User: The target is archaeal small ribosomal subunit protein uS9.

Target sequence: MKKIVHVSGKRKTSVARATIKPGNGNIRINSVPLEIYEPELARLKIQEPLILASDFIDLNNVDIKVNVKGGGVFGQADAIRSSIARGLVEFTGSDELLRVYLKYDRTMIAGDHRQTEPHKPSQSRKGPRHKRQKSYR

Starting nanobody, numbered sequentially like the target: QGQLVESGGGLVQPGGSLRLSCADAGSTFSNYLMAWYRQAPGKERELVARILRDTHTKYADFVKGRFTISRDNAKSTLYLQMNSLKPEDTAMYYCARLELIRLRLKPYWGQGTRVTVSA

Every structure here, and every gain, loss or tie in binding, is a computational estimate rather than a measurement.

Binder Asn31 in CDR1 touches target Leu44, and Leu100 in CDR3 rests against target Gln47 and Leu50. If Asn31→Ile and Leu100→Ser were made, would binding suffer?

Model: Yes, predicted binding suffers greatly, so the starting design remains the template. Ile31 reaches target Leu41 and Leu44, but Ser100 only grazes target Gln47. The pose shifts, and binder Leu103 leaves target Ile27 and Leu59. Lost hydrophobic packing may be responsible, though this round cannot separate the changes.

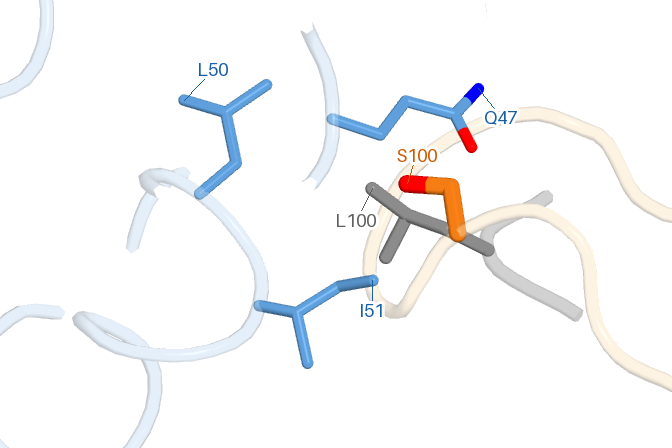
Leu100→Ser, with the old side chain gray, the new one orange, and target Gln47, Leu50 and Ile51 blue. Dashes in these pictures mark polar contacts in a single prediction; the text follows the consensus of the predictions, so the two can differ.

User: Binder Leu52 in CDR2 lies against target Ile51, Leu52 and Tyr104. Suppose Leu52→Asp were present. Would this be a poorer binder?

Model: Yes, a far poorer one by prediction, and the template stands. No reliable pose emerges, plausibly because a carboxylate is costly to bury against this hydrophobic patch.

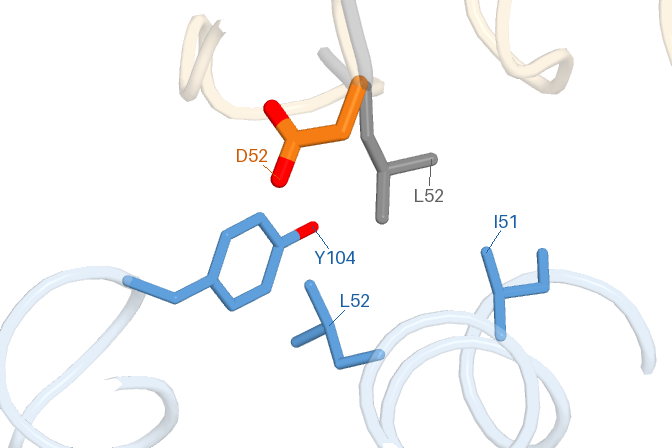
Leu52→Asp overlaid on the template's pose, beside target Ile51, Leu52 and Tyr104.

User: Binder Arg53 in CDR2 forms a salt bridge with target Glu48 and a hydrogen bond to target Tyr104, close to target Lys45. Is Arg53→Gly likely to be harmful?

Model: No, likely beneficial, and it enters the template. Gly53 only brushes target Tyr104, and binder Arg50 loses its salt bridge to target Asp55. Relief of repulsion from target Lys45 may outweigh the lost bonds.

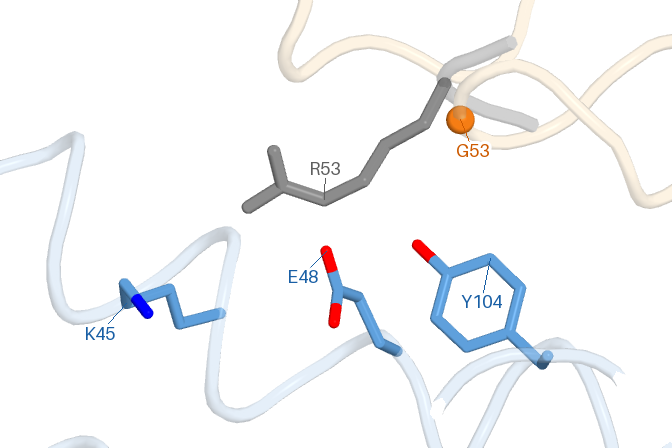
Arg53→Gly beside target Lys45, Glu48 and Tyr104.

User: Binder Asp54 and Thr55 in CDR2 make no lasting target contact. Compare the Asp54→Glu, Thr55→Asp variant with the template: which binds more tightly?

Model: Neither; their predictions look equivalent, so the template stays. The new residues do not engage the target either, which probably explains why the extra negative charge is tolerated.

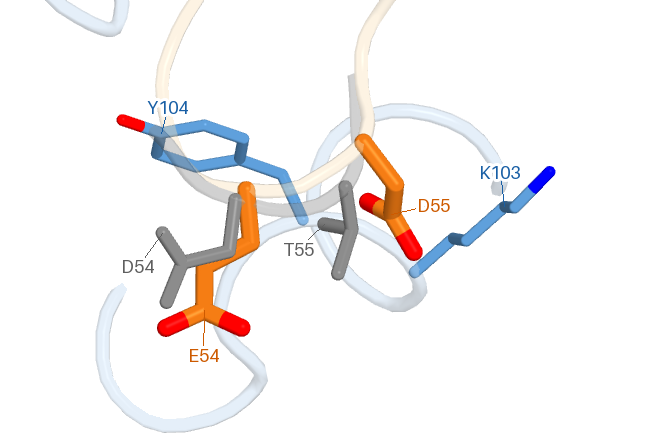
Asp54→Glu and Thr55→Asp, shown with target Lys103 and Tyr104.

User: Binder His56 in CDR2 touches target Leu52. Does His56→Tyr impair binding?

Model: No, predicted binding is left intact, and the template keeps histidine. The larger ring covers target Leu52, Val100 and Tyr104, but the added contact brings no evident benefit.

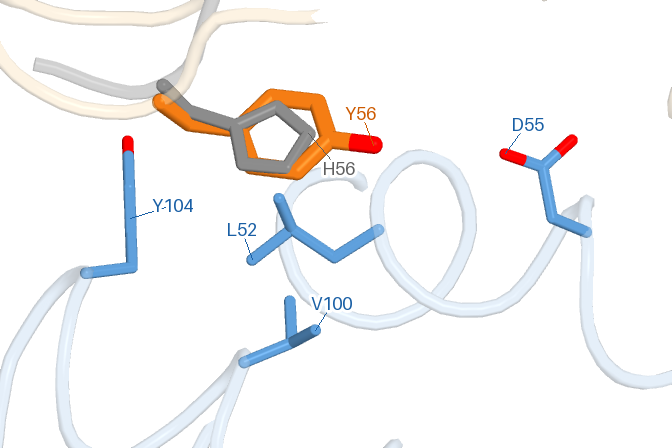
His56→Tyr beside target Leu52, Asp55, Val100 and Tyr104.

User: Binder Tyr32 in CDR1 hydrogen-bonds to target Glu40 and touches target Leu44, while binder Leu52 meets target Ile51, Leu52 and Tyr104. If Tyr32→Arg and Leu52→Phe were made, would binding suffer?

Model: No, it is predicted to improve, and both join the template. Arg32 forms a salt bridge with target Glu40 while still touching Leu44. Phe52 keeps leucine's partners and adds target Glu48, and binder Arg50 regains its bridge to target Asp55. Charge pairing and broader packing could each contribute.

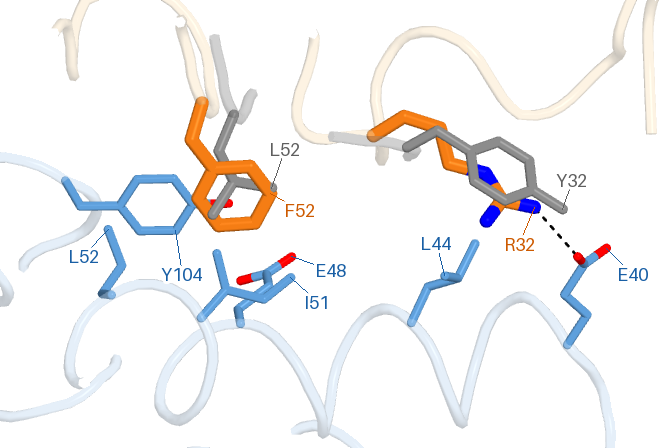
Tyr32→Arg and Leu52→Phe with target Glu40, Leu44, Glu48, Ile51, Leu52 and Tyr104.

User: Binder Phe52 now sits against target Glu48, Ile51, Leu52 and Tyr104. Suppose Phe52→Arg were present. Would this be a poorer binder?

Model: Yes, a much poorer one is expected, so Phe52 stays. Arginine makes a salt bridge with target Glu48 and still touches Tyr104, but abandons target Ile51 and Leu52. An ion pair apparently cannot replace that hydrophobic contact.

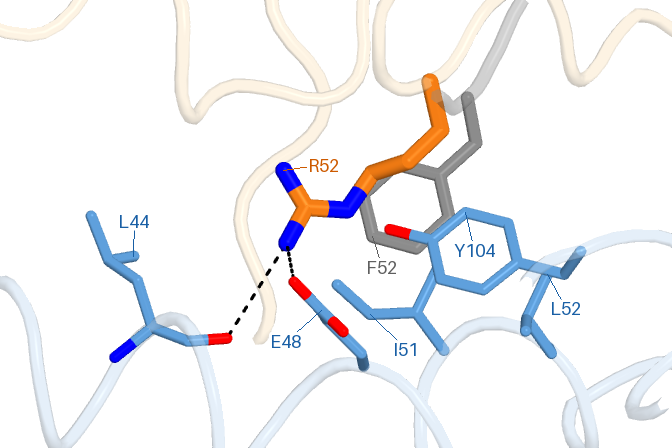
Phe52→Arg beside target Leu44, Glu48, Ile51, Leu52 and Tyr104.

User: Binder Gly53 has only a glancing contact with target Tyr104. Is Gly53→Glu likely to be harmful?

Model: Yes, likely very harmful, and glycine is retained. Glu53 leans on target Tyr104 but brings its negative charge near target Glu48. With target Lys45 also nearby, either charge may meet repulsion here, which glycine avoids.

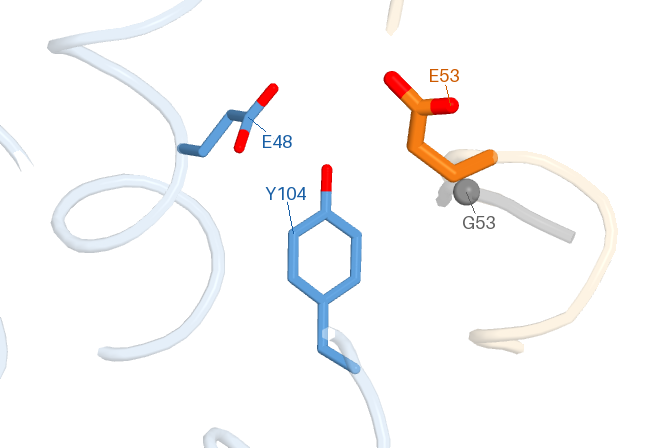
Gly53→Glu beside target Glu48 and Tyr104.

User: Binder Thr28 in CDR1 touches target Leu44, and binder Leu100 touches target Gln47, Leu50 and Ile51. Which binds more tightly, the Thr28→Asp, Leu100→Asp variant or the template?

Model: Neither; they are modelled as about equal, and the template is unchanged. Asp28 meets target Leu41, and Asp100 hydrogen-bonds to target Gln47. The pose shifts, adding hydrogen bonds from binder Arg50 to target Ser54 and through binder Ile101's backbone to target Gln47. These may offset the lost leucine packing.

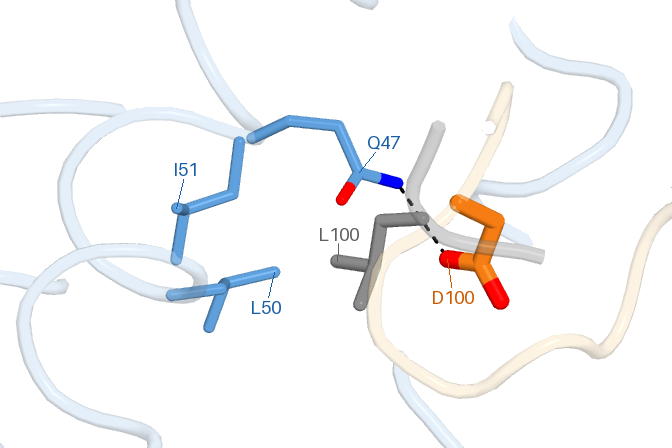
Leu100→Asp beside target Gln47, Leu50 and Ile51.

User: Binder Lys58 in CDR2 has a salt bridge with target Asp55, and Leu105 in CDR3 skims target Ile51 and Ser54. Do Lys58→Gln and Leu105→Ile impair binding?

Model: Yes, computed binding is severely impaired, and neither is kept. Ile105 settles against target Ile51 and Ser54, but Gln58 finds no stable partner. The missing salt bridge is a plausible cause, although the changes are not isolated.

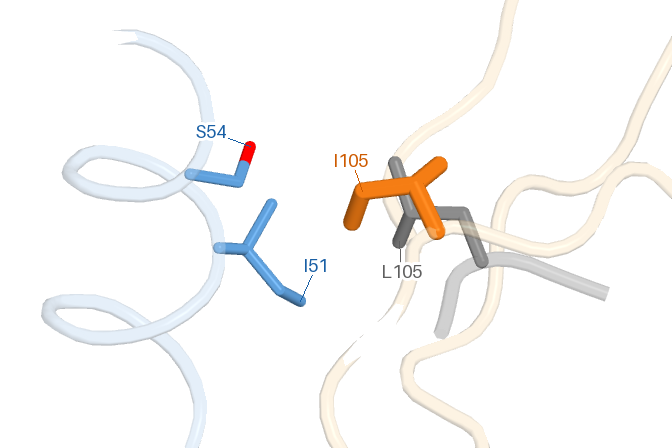
Leu105→Ile beside target Ile51 and Ser54.

User: Binder Thr28 still touches target Leu44, and Arg102 in CDR3 hardly reaches target Asn60. If Thr28→Tyr and Arg102→Gly were made, would binding suffer?

Model: No, predicted binding improves, and this becomes the template. Tyr28 spreads over target Glu40, Leu41 and Leu44. Binder Gly102 and Leu100 gain backbone hydrogen bonds to target Glu35 and Gln47, respectively. The ring may cover the helix better, glycine may let the loop settle, or both.

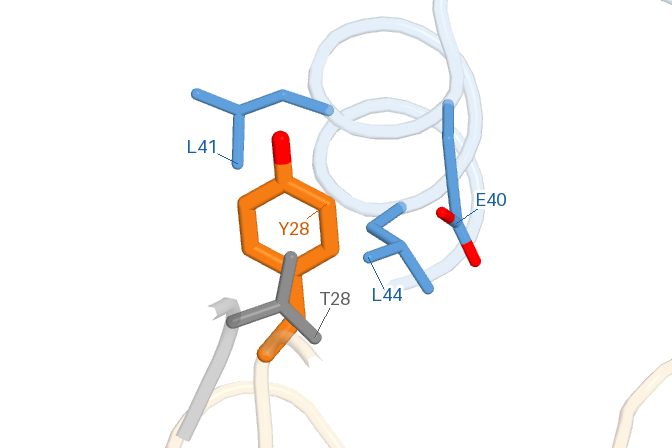
Thr28→Tyr beside target Glu40, Leu41 and Leu44.

User: Besides that backbone bond, binder Leu100 presses against target Gln47 and Leu50. Suppose Leu100→Ser were present alone. Would this be a poorer binder?

Model: Yes, far poorer in the prediction, so leucine remains. Serine keeps its contacts with target Gln47 but loses target Leu50, and binder Gly102 and Arg104 lose hydrogen bonds to target Glu35 and Asn60. Leucine's bulk seems to help seat CDR3 in this pose.

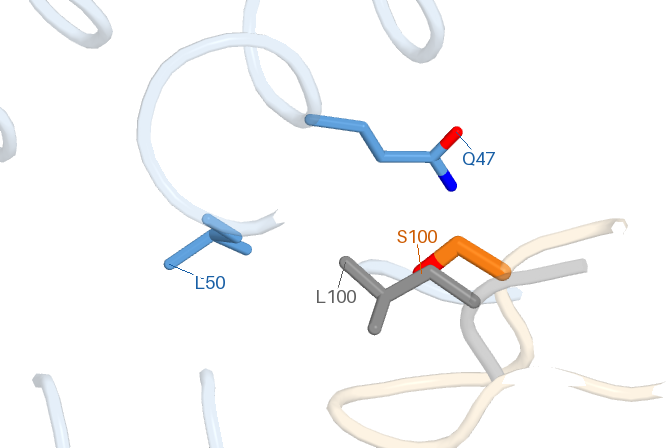
Leu100→Ser beside target Gln47 and Leu50.

User: Binder Gly102 bonds to target Glu35, and binder Leu103 nestles among target Gly25, Asn26, Ile27, Leu50, Leu59, Val62 and Ile64. Are Gly102→Tyr and Leu103→Met likely to be harmful?

Model: No, likely neutral, and the template holds. Tyr102 preserves the backbone bond, which evidently does not require glycine. Met103 keeps target Gly25, Ile27, Leu50 and Leu59 and adds a backbone hydrogen bond to target Asn60, suggesting that a flexible hydrophobic substitute fits.

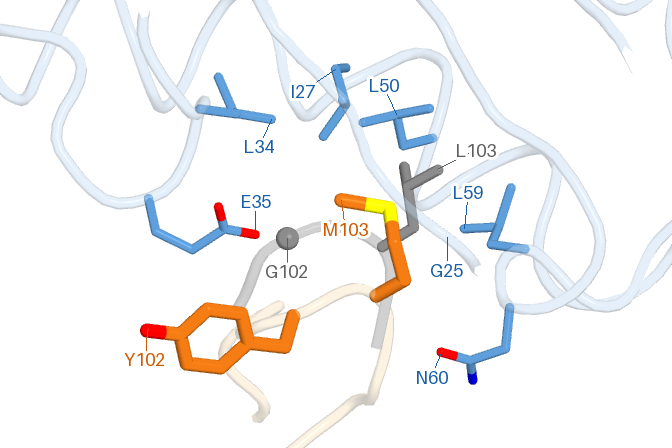
Gly102→Tyr and Leu103→Met with target Gly25, Ile27, Glu35, Leu50, Leu59 and Asn60.

User: Binder Arg50 hydrogen-bonds to target Ser54 and pairs with target Asp55, while binder Leu100 contacts target Gln47 and Leu50. Compare the Arg50→Lys, Leu100→Ser variant with the template: which binds more tightly?

Model: The template is predicted to, and it stays. Lys50 keeps the salt bridge but not the hydrogen bond, and Ser100 again misses target Leu50. Serine alone is enough to cause a decline, so lysine cannot be blamed on this evidence.

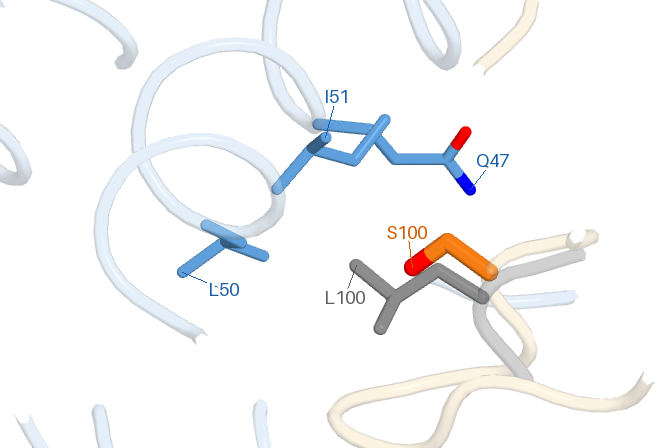
Leu100→Ser beside target Gln47, Leu50 and Ile51.

User: Binder Leu100 has those same partners, and binder Leu103 occupies the pocket around target Ile27, Leu50 and Leu59. Do Leu100→Asp and Leu103→Ile impair binding?

Model: Yes, modelled binding falls steeply, and neither is adopted. Asp100 has no persistent contact, and Ile103 touches only target Ile27 and Asn60. Isoleucine's branching may suit the pocket poorly, and aspartate lacks the hydrogen bond it makes in the earlier, shifted pose. Their separate effects are unknown.

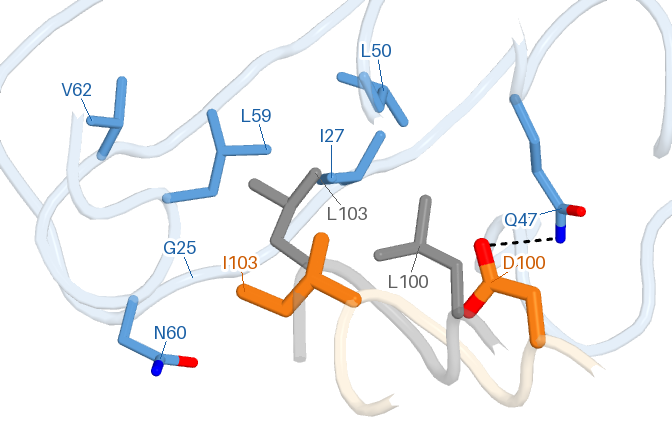
Leu100→Asp and Leu103→Ile with target Ile27, Gln47, Leu50, Leu59 and Asn60.

User: Binder Tyr28 covers target Glu40, Leu41 and Leu44, and binder Phe52 covers target Glu48, Ile51, Leu52 and Tyr104. If Tyr28→Thr and Phe52→Leu were made, would binding suffer?

Model: Yes, it is expected to suffer badly, so both rings stay. Thr28 loses target Leu41, while binder Leu52 keeps the same partners. Elsewhere, contacts such as binder Arg32 with target Leu44 disappear. Smaller side chains may pack less fully, but the contacts only partly explain so large a drop.

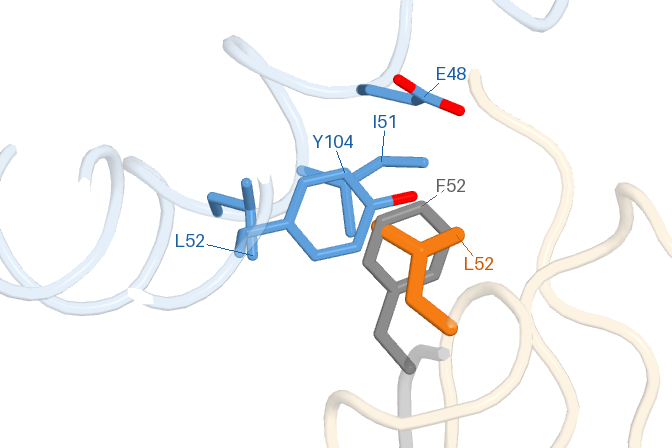
Phe52→Leu beside target Glu48, Ile51, Leu52 and Tyr104.

User: Which design is best overall?

Model: The one carrying Thr28→Tyr, Tyr32→Arg, Leu52→Phe, Arg53→Gly and Arg102→Gly. It is predicted to bind far better than the start, with a confidently modelled interface.

Final sequence: QGQLVESGGGLVQPGGSLRLSCADAGSYFSNRLMAWYRQAPGKERELVARIFGDTHTKYADFVKGRFTISRDNAKSTLYLQMNSLKPEDTAMYYCARLELIGLRLKPYWGQGTRVTVSA

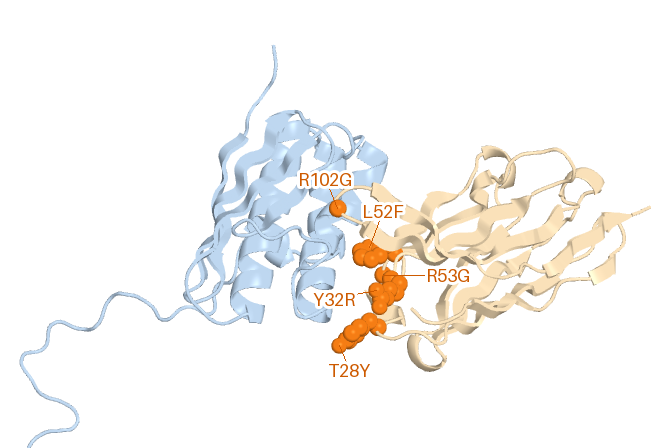
The whole final complex, with the target pale blue, the binder pale orange and side chains that differ from the start as orange spheres.

User: What does this target want from a binder?

Model: The predictions favor hydrophobic cover for its helices, with binder Tyr28 over target Leu41 and Leu44, and binder Phe52 over target Ile51, Leu52 and Tyr104. The advantage of these rings over the starting residues appears only in paired changes. In CDR3, the predictions favor Leu100 against target Leu50, a backbone bond from position 102 to target Glu35, and leucine or methionine at 103 in the pocket around target Ile27 and Leu59.

Around this packing, they favor positive residues facing the target's acids: binder Arg32 at target Glu40, and binder Arg50 and Lys58 near target Asp55. Glycine is preferred to either charge at binder position 53.

They argue against charge at binder position 52 and serine at 100, where aspartate is tolerated only alongside Asp28 in a shifted pose. Less certainly, they also disfavor glutamine at 58 and isoleucine at 103.